A phenylalanine on a β-strand of the target, a DUF2490 domain-containing protein from Bacteroidota, lay beneath a cluster of side chains from the second helix of a 63-residue minibinder. Around it stretched a largely hydrophobic surface of neighbouring strands.

Target sequence: MKIKVIVVIVISLLSFKNSAQETKSYSDAWFLLLNNYEFSEKWSGGSEIHWRNTHFLSKKQQLILRPFITYSPTESPLAYSIGYSYLRSYPYTENAIPATKPEHNIWEQITLSQAYKELSFSHRFRLEHRFQGNLVMNNNQNYTVDDFSFSNRFRYRLTVRYPIFNNWFINIFDELWINMNENFQYPAYDRNWLYLGIGYEILKNGNIQVAYLHQNIKKSDNLFEVHPTLQFTFQYDFDFRRKEKNQ

Starting binder: DDDDDDEEIIEELEEIIEEAYDEIEETGDPFAAALFALAIYEFLMYTNGDMLALFKMFLRKQQ

Predicted complex (target, then binder):
Amino acid sequence: MKIKVIVVIVISLLSFKNSAQETKSYSDAWFLLLNNYEFSEKWSGGSEIHWRNTHFLSKKQQLILRPFITYSPTESPLAYSIGYSYLRSYPYTENAIPATKPEHNIWEQITLSQAYKELSFSHRFRLEHRFQGNLVMNNNQNYTVDDFSFSNRFRYRLTVRYPIFNNWFINIFDELWINMNENFQYPAYDRNWLYLGIGYEILKNGNIQVAYLHQNIKKSDNLFEVHPTLQFTFQYDFDFRRKEKNQ
Amino acid sequence: DDDDDDEEIIEELEEIIEEAYDEIEETGDPFAAALFALAIYEFLMYTNGDMLALFKMFLRKQQ
Repeated sequence: MKIKVIVVIVISLLSFKNSAQETKSYSDAWFLLLNNYEFSEKWSGGSEIHWRNTHFLSKKQQLILRPFITYSPTESPLAYSIGYSYLRSYPYTENAIPATKPEHNIWEQITLSQAYKELSFSHRFRLEHRFQGNLVMNNNQNYTVDDFSFSNRFRYRLTVRYPIFNNWFINIFDELWINMNENFQYPAYDRNWLYLGIGYEILKNGNIQVAYLHQNIKKSDNLFEVHPTLQFTFQYDFDFRRKEKNQ
Repeated sequence: DDDDDDEEIIEELEEIIEEAYDEIEETGDPFAAALFALAIYEFLMYTNGDMLALFKMFLRKQQ
């Protein structure tokens, strides 16, 4: 088992060096609003809104709306989440389809949190069940959603958070994305994200982050895209437990 | 082959996952993360994405 892992790593490195791939680069500007909602000791919720632009700010890329609910067992580093994502992708090149494309995405997640000295680590395992809309031109020369293509995708993120001083912190993660298709067979690399961020606790229960996000995306066997991305995040957390206690 | 039992492979993967989990929890060694992620990925392939089974396995380790 361990020898096979070493051999796979060596082969992967050789394949990367021998790969004659075309790589295209696009600069992105992304905005994220993250809210968490504490309902009880074991139950919480959250929501994310992503406004994503490409060609830096000049073209709309994606809108994502992502509500979720989380179960956190008492005195455990584990959490289990179930969520939904609505994704709307926009046409932004002359060769793209001229209409927006929807995706419905139901996902399951396990989070394992740990601390080592002053570092906070988070392991995040997400399995996505993706329903991507297929666009067809109707009799009136308009695009409509005909049906949806189904696939599964696995994501693993390792996050490290480190307080610098006062209200400042570093937030860094790496995330690997693997397509598992509709029946968990013949998996394929999808993309990698490297997030290098600095944050500030601007409010008692809120923070802002500015980060460089390096995206490496496999578009096809012969085409990769690299997206140097500037990301802004605002996080604000609501504690409804305290509200009930003050009644 | 007569040793291609998915059950045996799943049991082996569970052992690898448990060893990596213990190392991460006890030492904070981030280098165990790659083995941890790979083993979980393979577990999900052999169990057709059974995230709940994976979560129950982790809960048993905590109790």

That residue was the target's Phe154. All structures and changes in binding described here came from computation, not experiment. Each step applied one or two edits to the parent sequence, the best binder up to that point.

## Step 1: M51L

M51L replaced a methionine in binder helix 3 that touched target Tyr80, Glu108, Gln109, Ile110 and Leu127. The predicted interface was less stable, and the edit was dropped. The binder sat differently, with Leu51 against target Leu127 and Phe154. A shorter, branched side chain probably could not reproduce the reach of methionine.

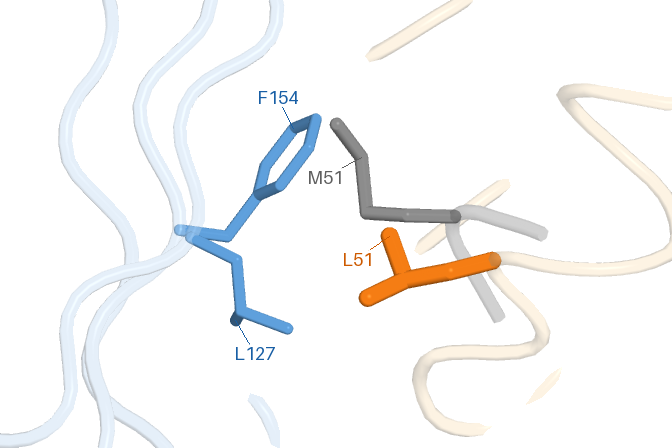
M51L near target Leu127 and Phe154, with the old binder laid onto the new pose, the old side chain gray, the new one orange and target residues blue. Dashes in these pictures mark polar contacts in a single prediction; only those that persist from model to model count as bonds in the text.

## Step 2: I16E

I16E put an acid in helix 1, where isoleucine had no lasting contact with the target. The modeled complex suggested tighter binding, and the edit entered the parent sequence. Glu16 found no steady partner either, but the binder shifted. Its Tyr21 gained target Pro77 and its Phe55 gained Ile82 and Gln109, while its Met51 left Tyr80 and Gln109. The benefit was presumably indirect.

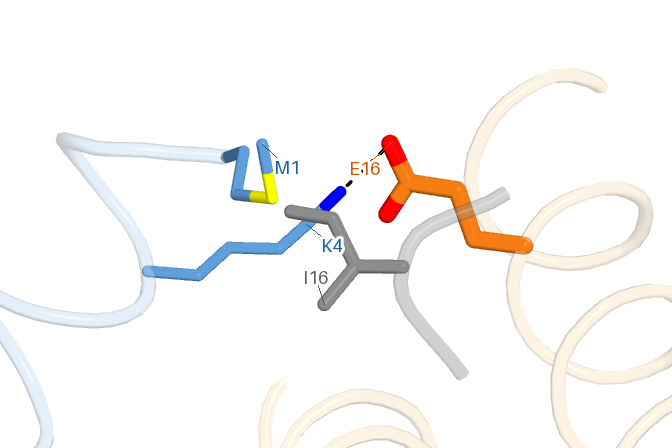
I16E, shown with target Met1 and Lys4.

## Step 3: L44F

L44F enlarged a helix 2 leucine that rested on target Phe154. Next to the parent sequence, the variant was predicted to bind far worse and was discarded. It could not be placed reliably on the target, perhaps because the rigid ring did not fit where leucine had.

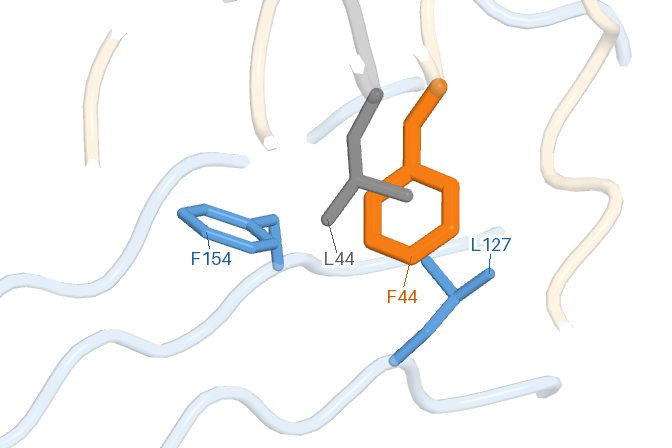
L44F, shown with target Leu127 and Phe154.

## Step 4: L59R

L59R introduced a charge in helix 3, where leucine lay against target Tyr71 and Tyr80. Judged against the parent sequence, the computed hold was far looser, so leucine stayed. Arg59 made no steady target contact, and binder Phe55 lost target Ile82 and Gln109, although binder Met51 regained Gln109. The tyrosine rings seemed to prefer a compact, nonpolar neighbour.

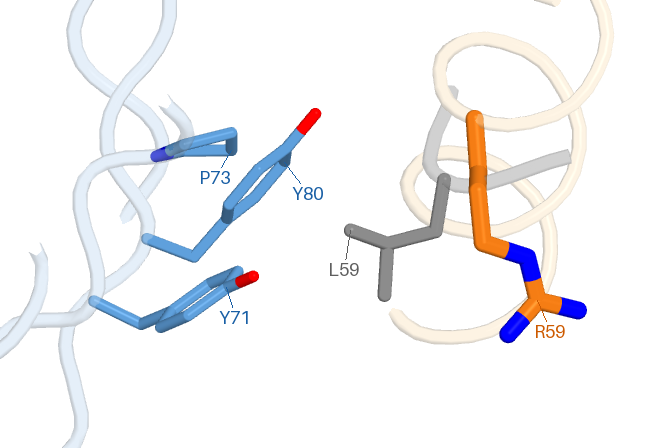
L59R, shown with target Tyr71, Pro73 and Tyr80.

## Step 5: F58L

F58L trimmed a helix 3 side chain that touched target Leu78, Tyr80 and Ile110. The interface was predicted to be more stable, and the edit was carried forward. Leu58 kept Leu78 and Tyr80 but gave up Ile110, while binder Phe36 gained target Leu78. Less bulk may have let the neighbouring helix settle against the strands.

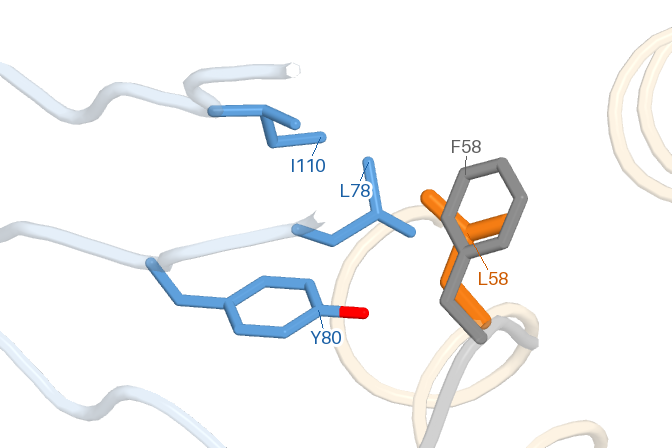
F58L, shown with target Leu78, Tyr80 and Ile110.

## Step 6: Y41T and N48H

Y41T shortened a helix 2 tyrosine that touched target Phe154, Ile178 and Met180, and N48H replaced a loop asparagine that grazed target Asn183 and Phe184. The model suggested looser binding, and neither edit was kept. Thr41 retained only Phe154, His48 leaned on Phe184, and binder Phe55 lost target Ile82. Lost aromatic coverage was a possible cause, but the edits were not tested separately.

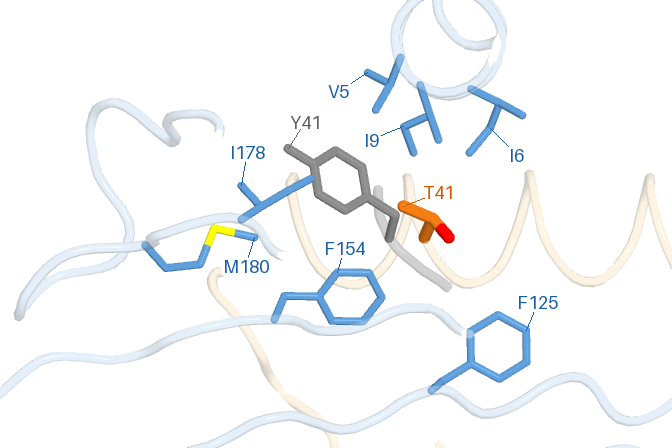
Y41T, shown with target residues including Phe154, Ile178 and Met180.

## Step 7: Y21E and A37S

Y21E removed a helix 1 ring from target Pro77 and Leu78, while A37S added a hydroxyl to a helix 2 alanine facing target Phe125 and Tyr156. The variant was expected to bind far worse than the parent sequence and was set aside. No dependable bound arrangement emerged. Both edits brought polarity to hydrophobic contacts, so either could have been responsible.

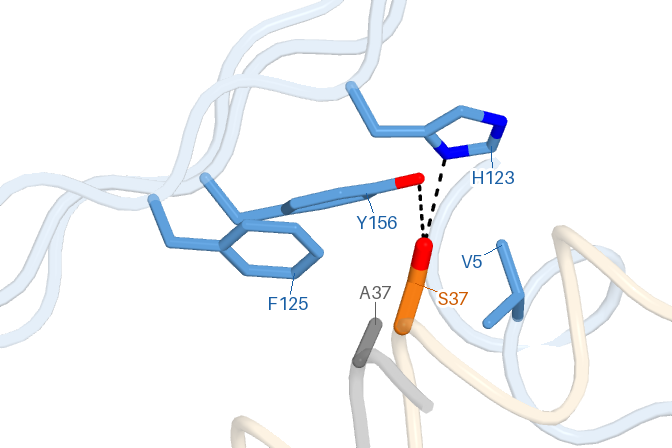
A37S, shown with target Val5, His123, Phe125 and Tyr156.

## Step 8: F31E

F31E replaced a helix 2 phenylalanine that only brushed target Val5. The predicted hold was neither clearly firmer nor looser, and the parent sequence stood. Glu31 lay against target Lys2. Opposite charges often gain little from meeting when water competes for both, which may have applied here.

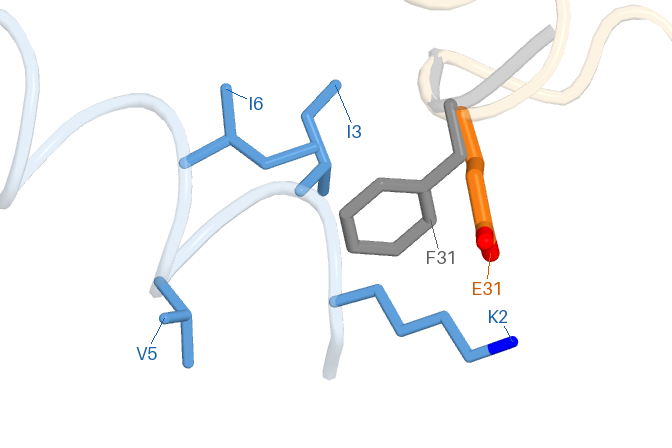
F31E, shown with target Lys2, Ile3, Val5 and Ile6.

## Step 9: I40E

I40E placed an acid in helix 2, where isoleucine sat on target Phe125. The computed interface was far less stable, and the edit was rejected. The binder no longer had a well-defined position on the target. Burying a carboxylate against an aromatic ring would probably have cost hydration with little in return.

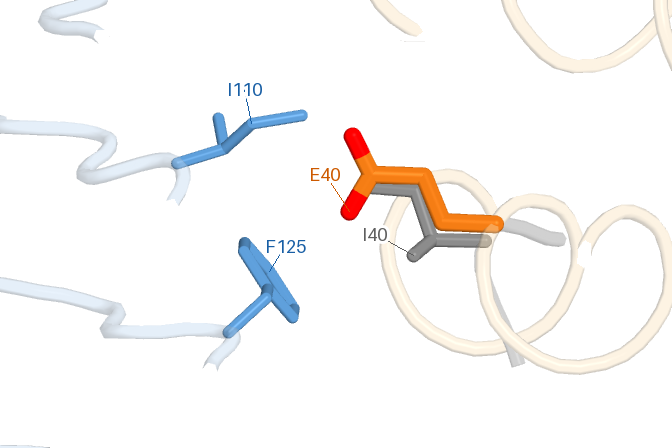
I40E near target Ile110 and Phe125, with the variant laid onto the earlier design's pose.

## Step 10: L35I

L35I moved the branch point of a helix 2 side chain that had no steady target partner. The modeled complex suggested essentially unchanged binding, and leucine remained. Ile35 skimmed target Lys2, and the backbone of binder Gly28 gained a hydrogen bond to target Gln114. So mild an edit at the margin apparently mattered little.

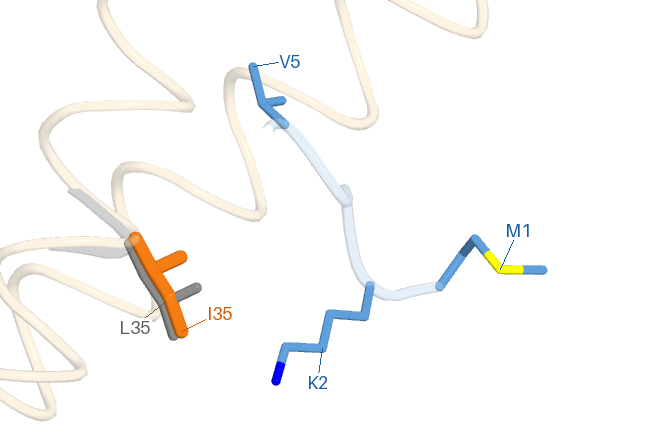
L35I, shown with target Met1, Lys2 and Val5.

## Step 11: I24W and A33S

I24W enlarged a helix 1 residue on target Leu112, and A33S altered a helix 2 alanine on target His123. Predicted binding was worse than for the parent sequence, and both edits were dropped. Trp24 touched target Pro77, Leu112 and Gln114, with a hydrogen bond to Gln114, and Ser33 formed one to His123. Binder Phe55, however, lost target Ile82. The added contacts did not explain the decline, though new hydrogen bonds need not repay the loss of those to water.

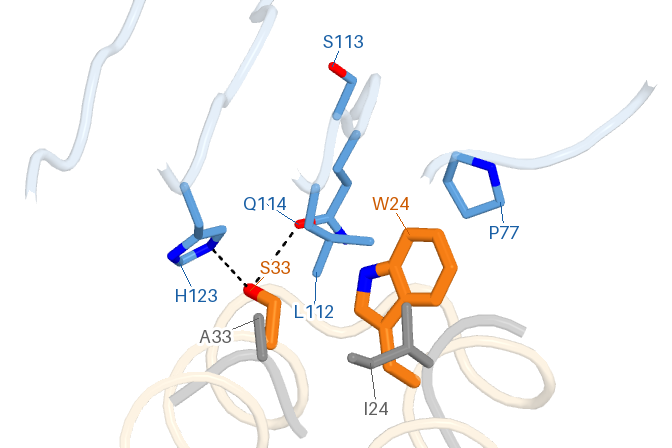
I24W and A33S, shown with target Pro77, Leu112, Ser113, Gln114 and His123.

## Step 12: N48A

N48A removed the amide of the binder loop residue that lightly touched target Asn183 and Phe184. Against the parent sequence, the predicted hold was far looser, and asparagine was retained. The variant had no trustworthy placement. Such faint contacts could hardly account for this; asparagine, which adopts turn conformations more readily than alanine, may have shaped the link between helices 2 and 3.

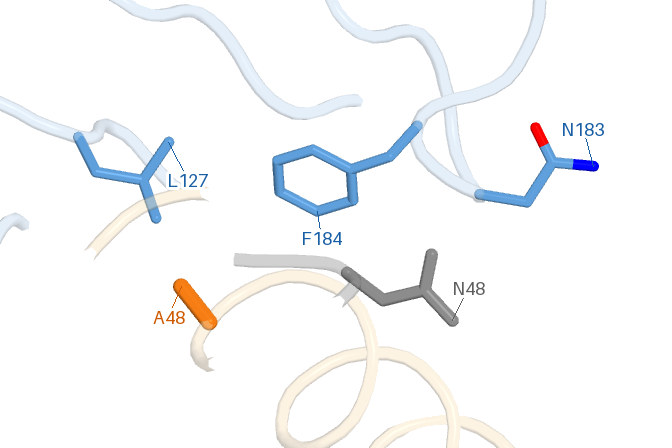
N48A near target Leu127, Asn183 and Phe184, with the variant laid onto the earlier design's pose.

## Step 13: A34E

A34E lengthened and charged a helix 2 residue that touched target Val5. The modeled interface was about as stable as before, and the edit was not adopted. Glu34 made only glancing contact with target Ile6, so its charge could probably remain in water.

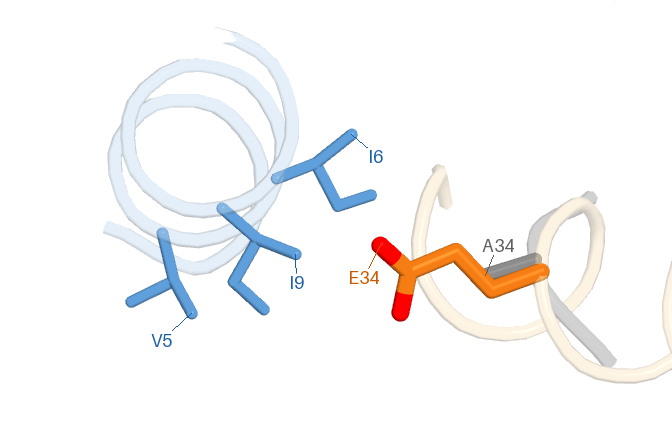
A34E, shown with target Val5, Ile6 and Ile9.

## Step 14: L44F

L44F was tried again, now in a parent sequence carrying Leu58, with binder Leu44 still on target Phe154. The model suggested much looser binding, and the edit was again discarded. This time Phe44 could be placed against Phe154, so the contact alone did not explain the loss. The ring's width or rigidity remained a likely cause.

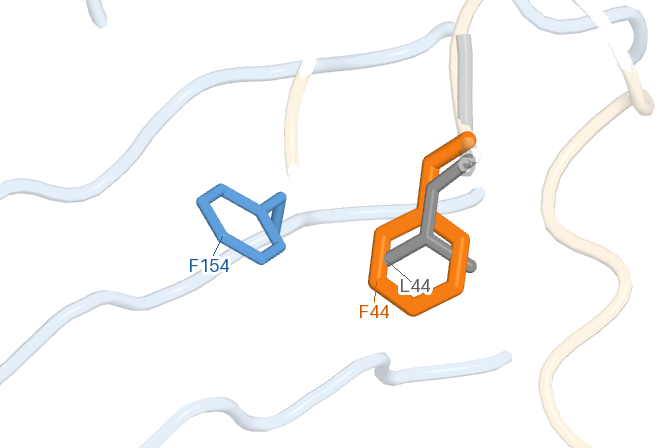
L44F, shown with target Phe154.

## Step 15: F31E and L44M

F31E again replaced the ring that brushed target Val5, while L44M put an unbranched chain in place of the leucine on target Phe154. The variant was predicted to bind better and became the parent sequence. Glu31 had no steady target contact, whereas Met44 spanned target Leu127 and Phe154.

Elsewhere, binder Met45 gained target Phe154, the binder's Gly28 backbone hydrogen-bonded to target Gln114, and target Glu108 passed from binder Met51 to Phe55. Binder Tyr41 lost target Ile178 and Met180. Since F31E alone had changed little, the flexible reach of methionine was the likelier source of the gain, although L44M was never tested by itself.

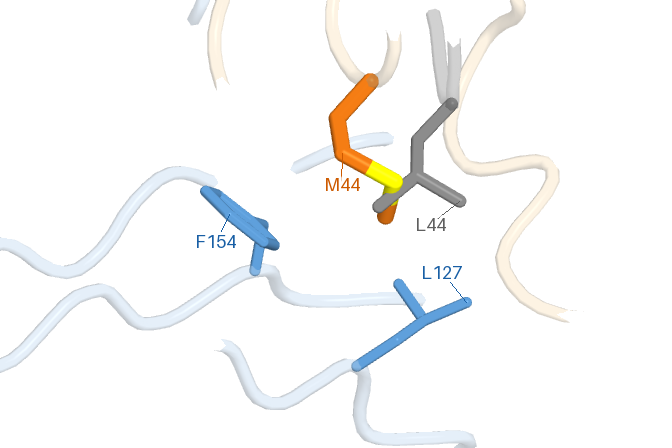
L44M, shown with target Leu127 and Phe154.

## Step 16: A33S and L58F

A33S revisited the alanine on target His123, and L58F restored a ring where leucine touched target Leu78 and Tyr80. The computed hold was looser than that of the parent sequence, which was kept. Ser33 hydrogen-bonded to target Gln114 and His123, and Phe58 regained target Ile110, but binder Gln62 lost its contact with target Leu78 and its hydrogen bond to Tyr80. Crowding by the ring would agree with step 5, though serine could also have contributed.

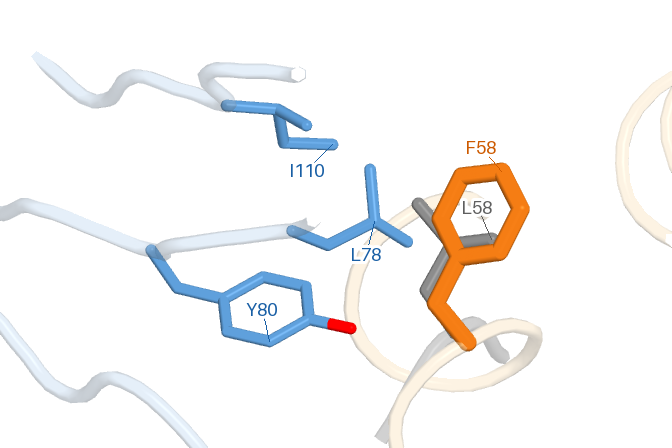
L58F, shown with target Leu78, Tyr80 and Ile110.

## The resulting binder

The best design came from step 15 and carried I16E, F31E, L44M and F58L. It was predicted to bind far better than the starting binder, through a confidently modeled interface.

Final binder: DDDDDDEEIIEELEEEIEEAYDEIEETGDPEAAALFALAIYEFMMYTNGDMLALFKMLLRKQQ

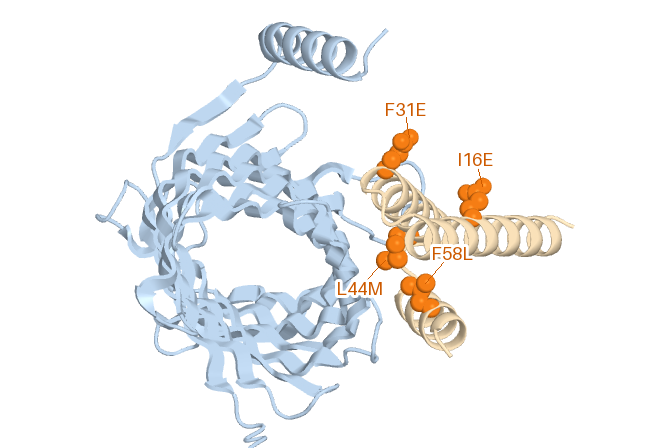
The whole final complex, with the target pale blue, the binder pale orange and side chains that differ from the start as orange spheres.

## What the predictions favored

The predictions favored a hydrophobic binder face shaped to the target's strands. In helix 2, Phe36, Ala37 and Ile40 covered target Phe125, while Tyr41, Met44 and Met45 gathered around target Phe154. In helix 3, Met51, Leu54 and Phe55 met target Ile110, and Leu58, Leu59 and Gln62 met target Tyr80. From helix 1, Tyr21 lay on target Pro77 and Leu78, and Ile24 on Leu112.

Among the side chains tried in the binder, the models preferred flexible methionine at 51 and probably at 44, leucine at 58 and 59, asparagine in the loop at 48, and glutamate away from the interface at 16. They tolerated acids at the marginal positions 31 and 34. They disfavored glutamate at 40, arginine at 59 and phenylalanine at 44 or 58. Paired edits argued more tentatively for keeping tyrosine at 21 and 41, isoleucine at 24, and alanine at 33 and 37, since neither extra bulk nor extra hydrogen bonds ensured better predicted binding.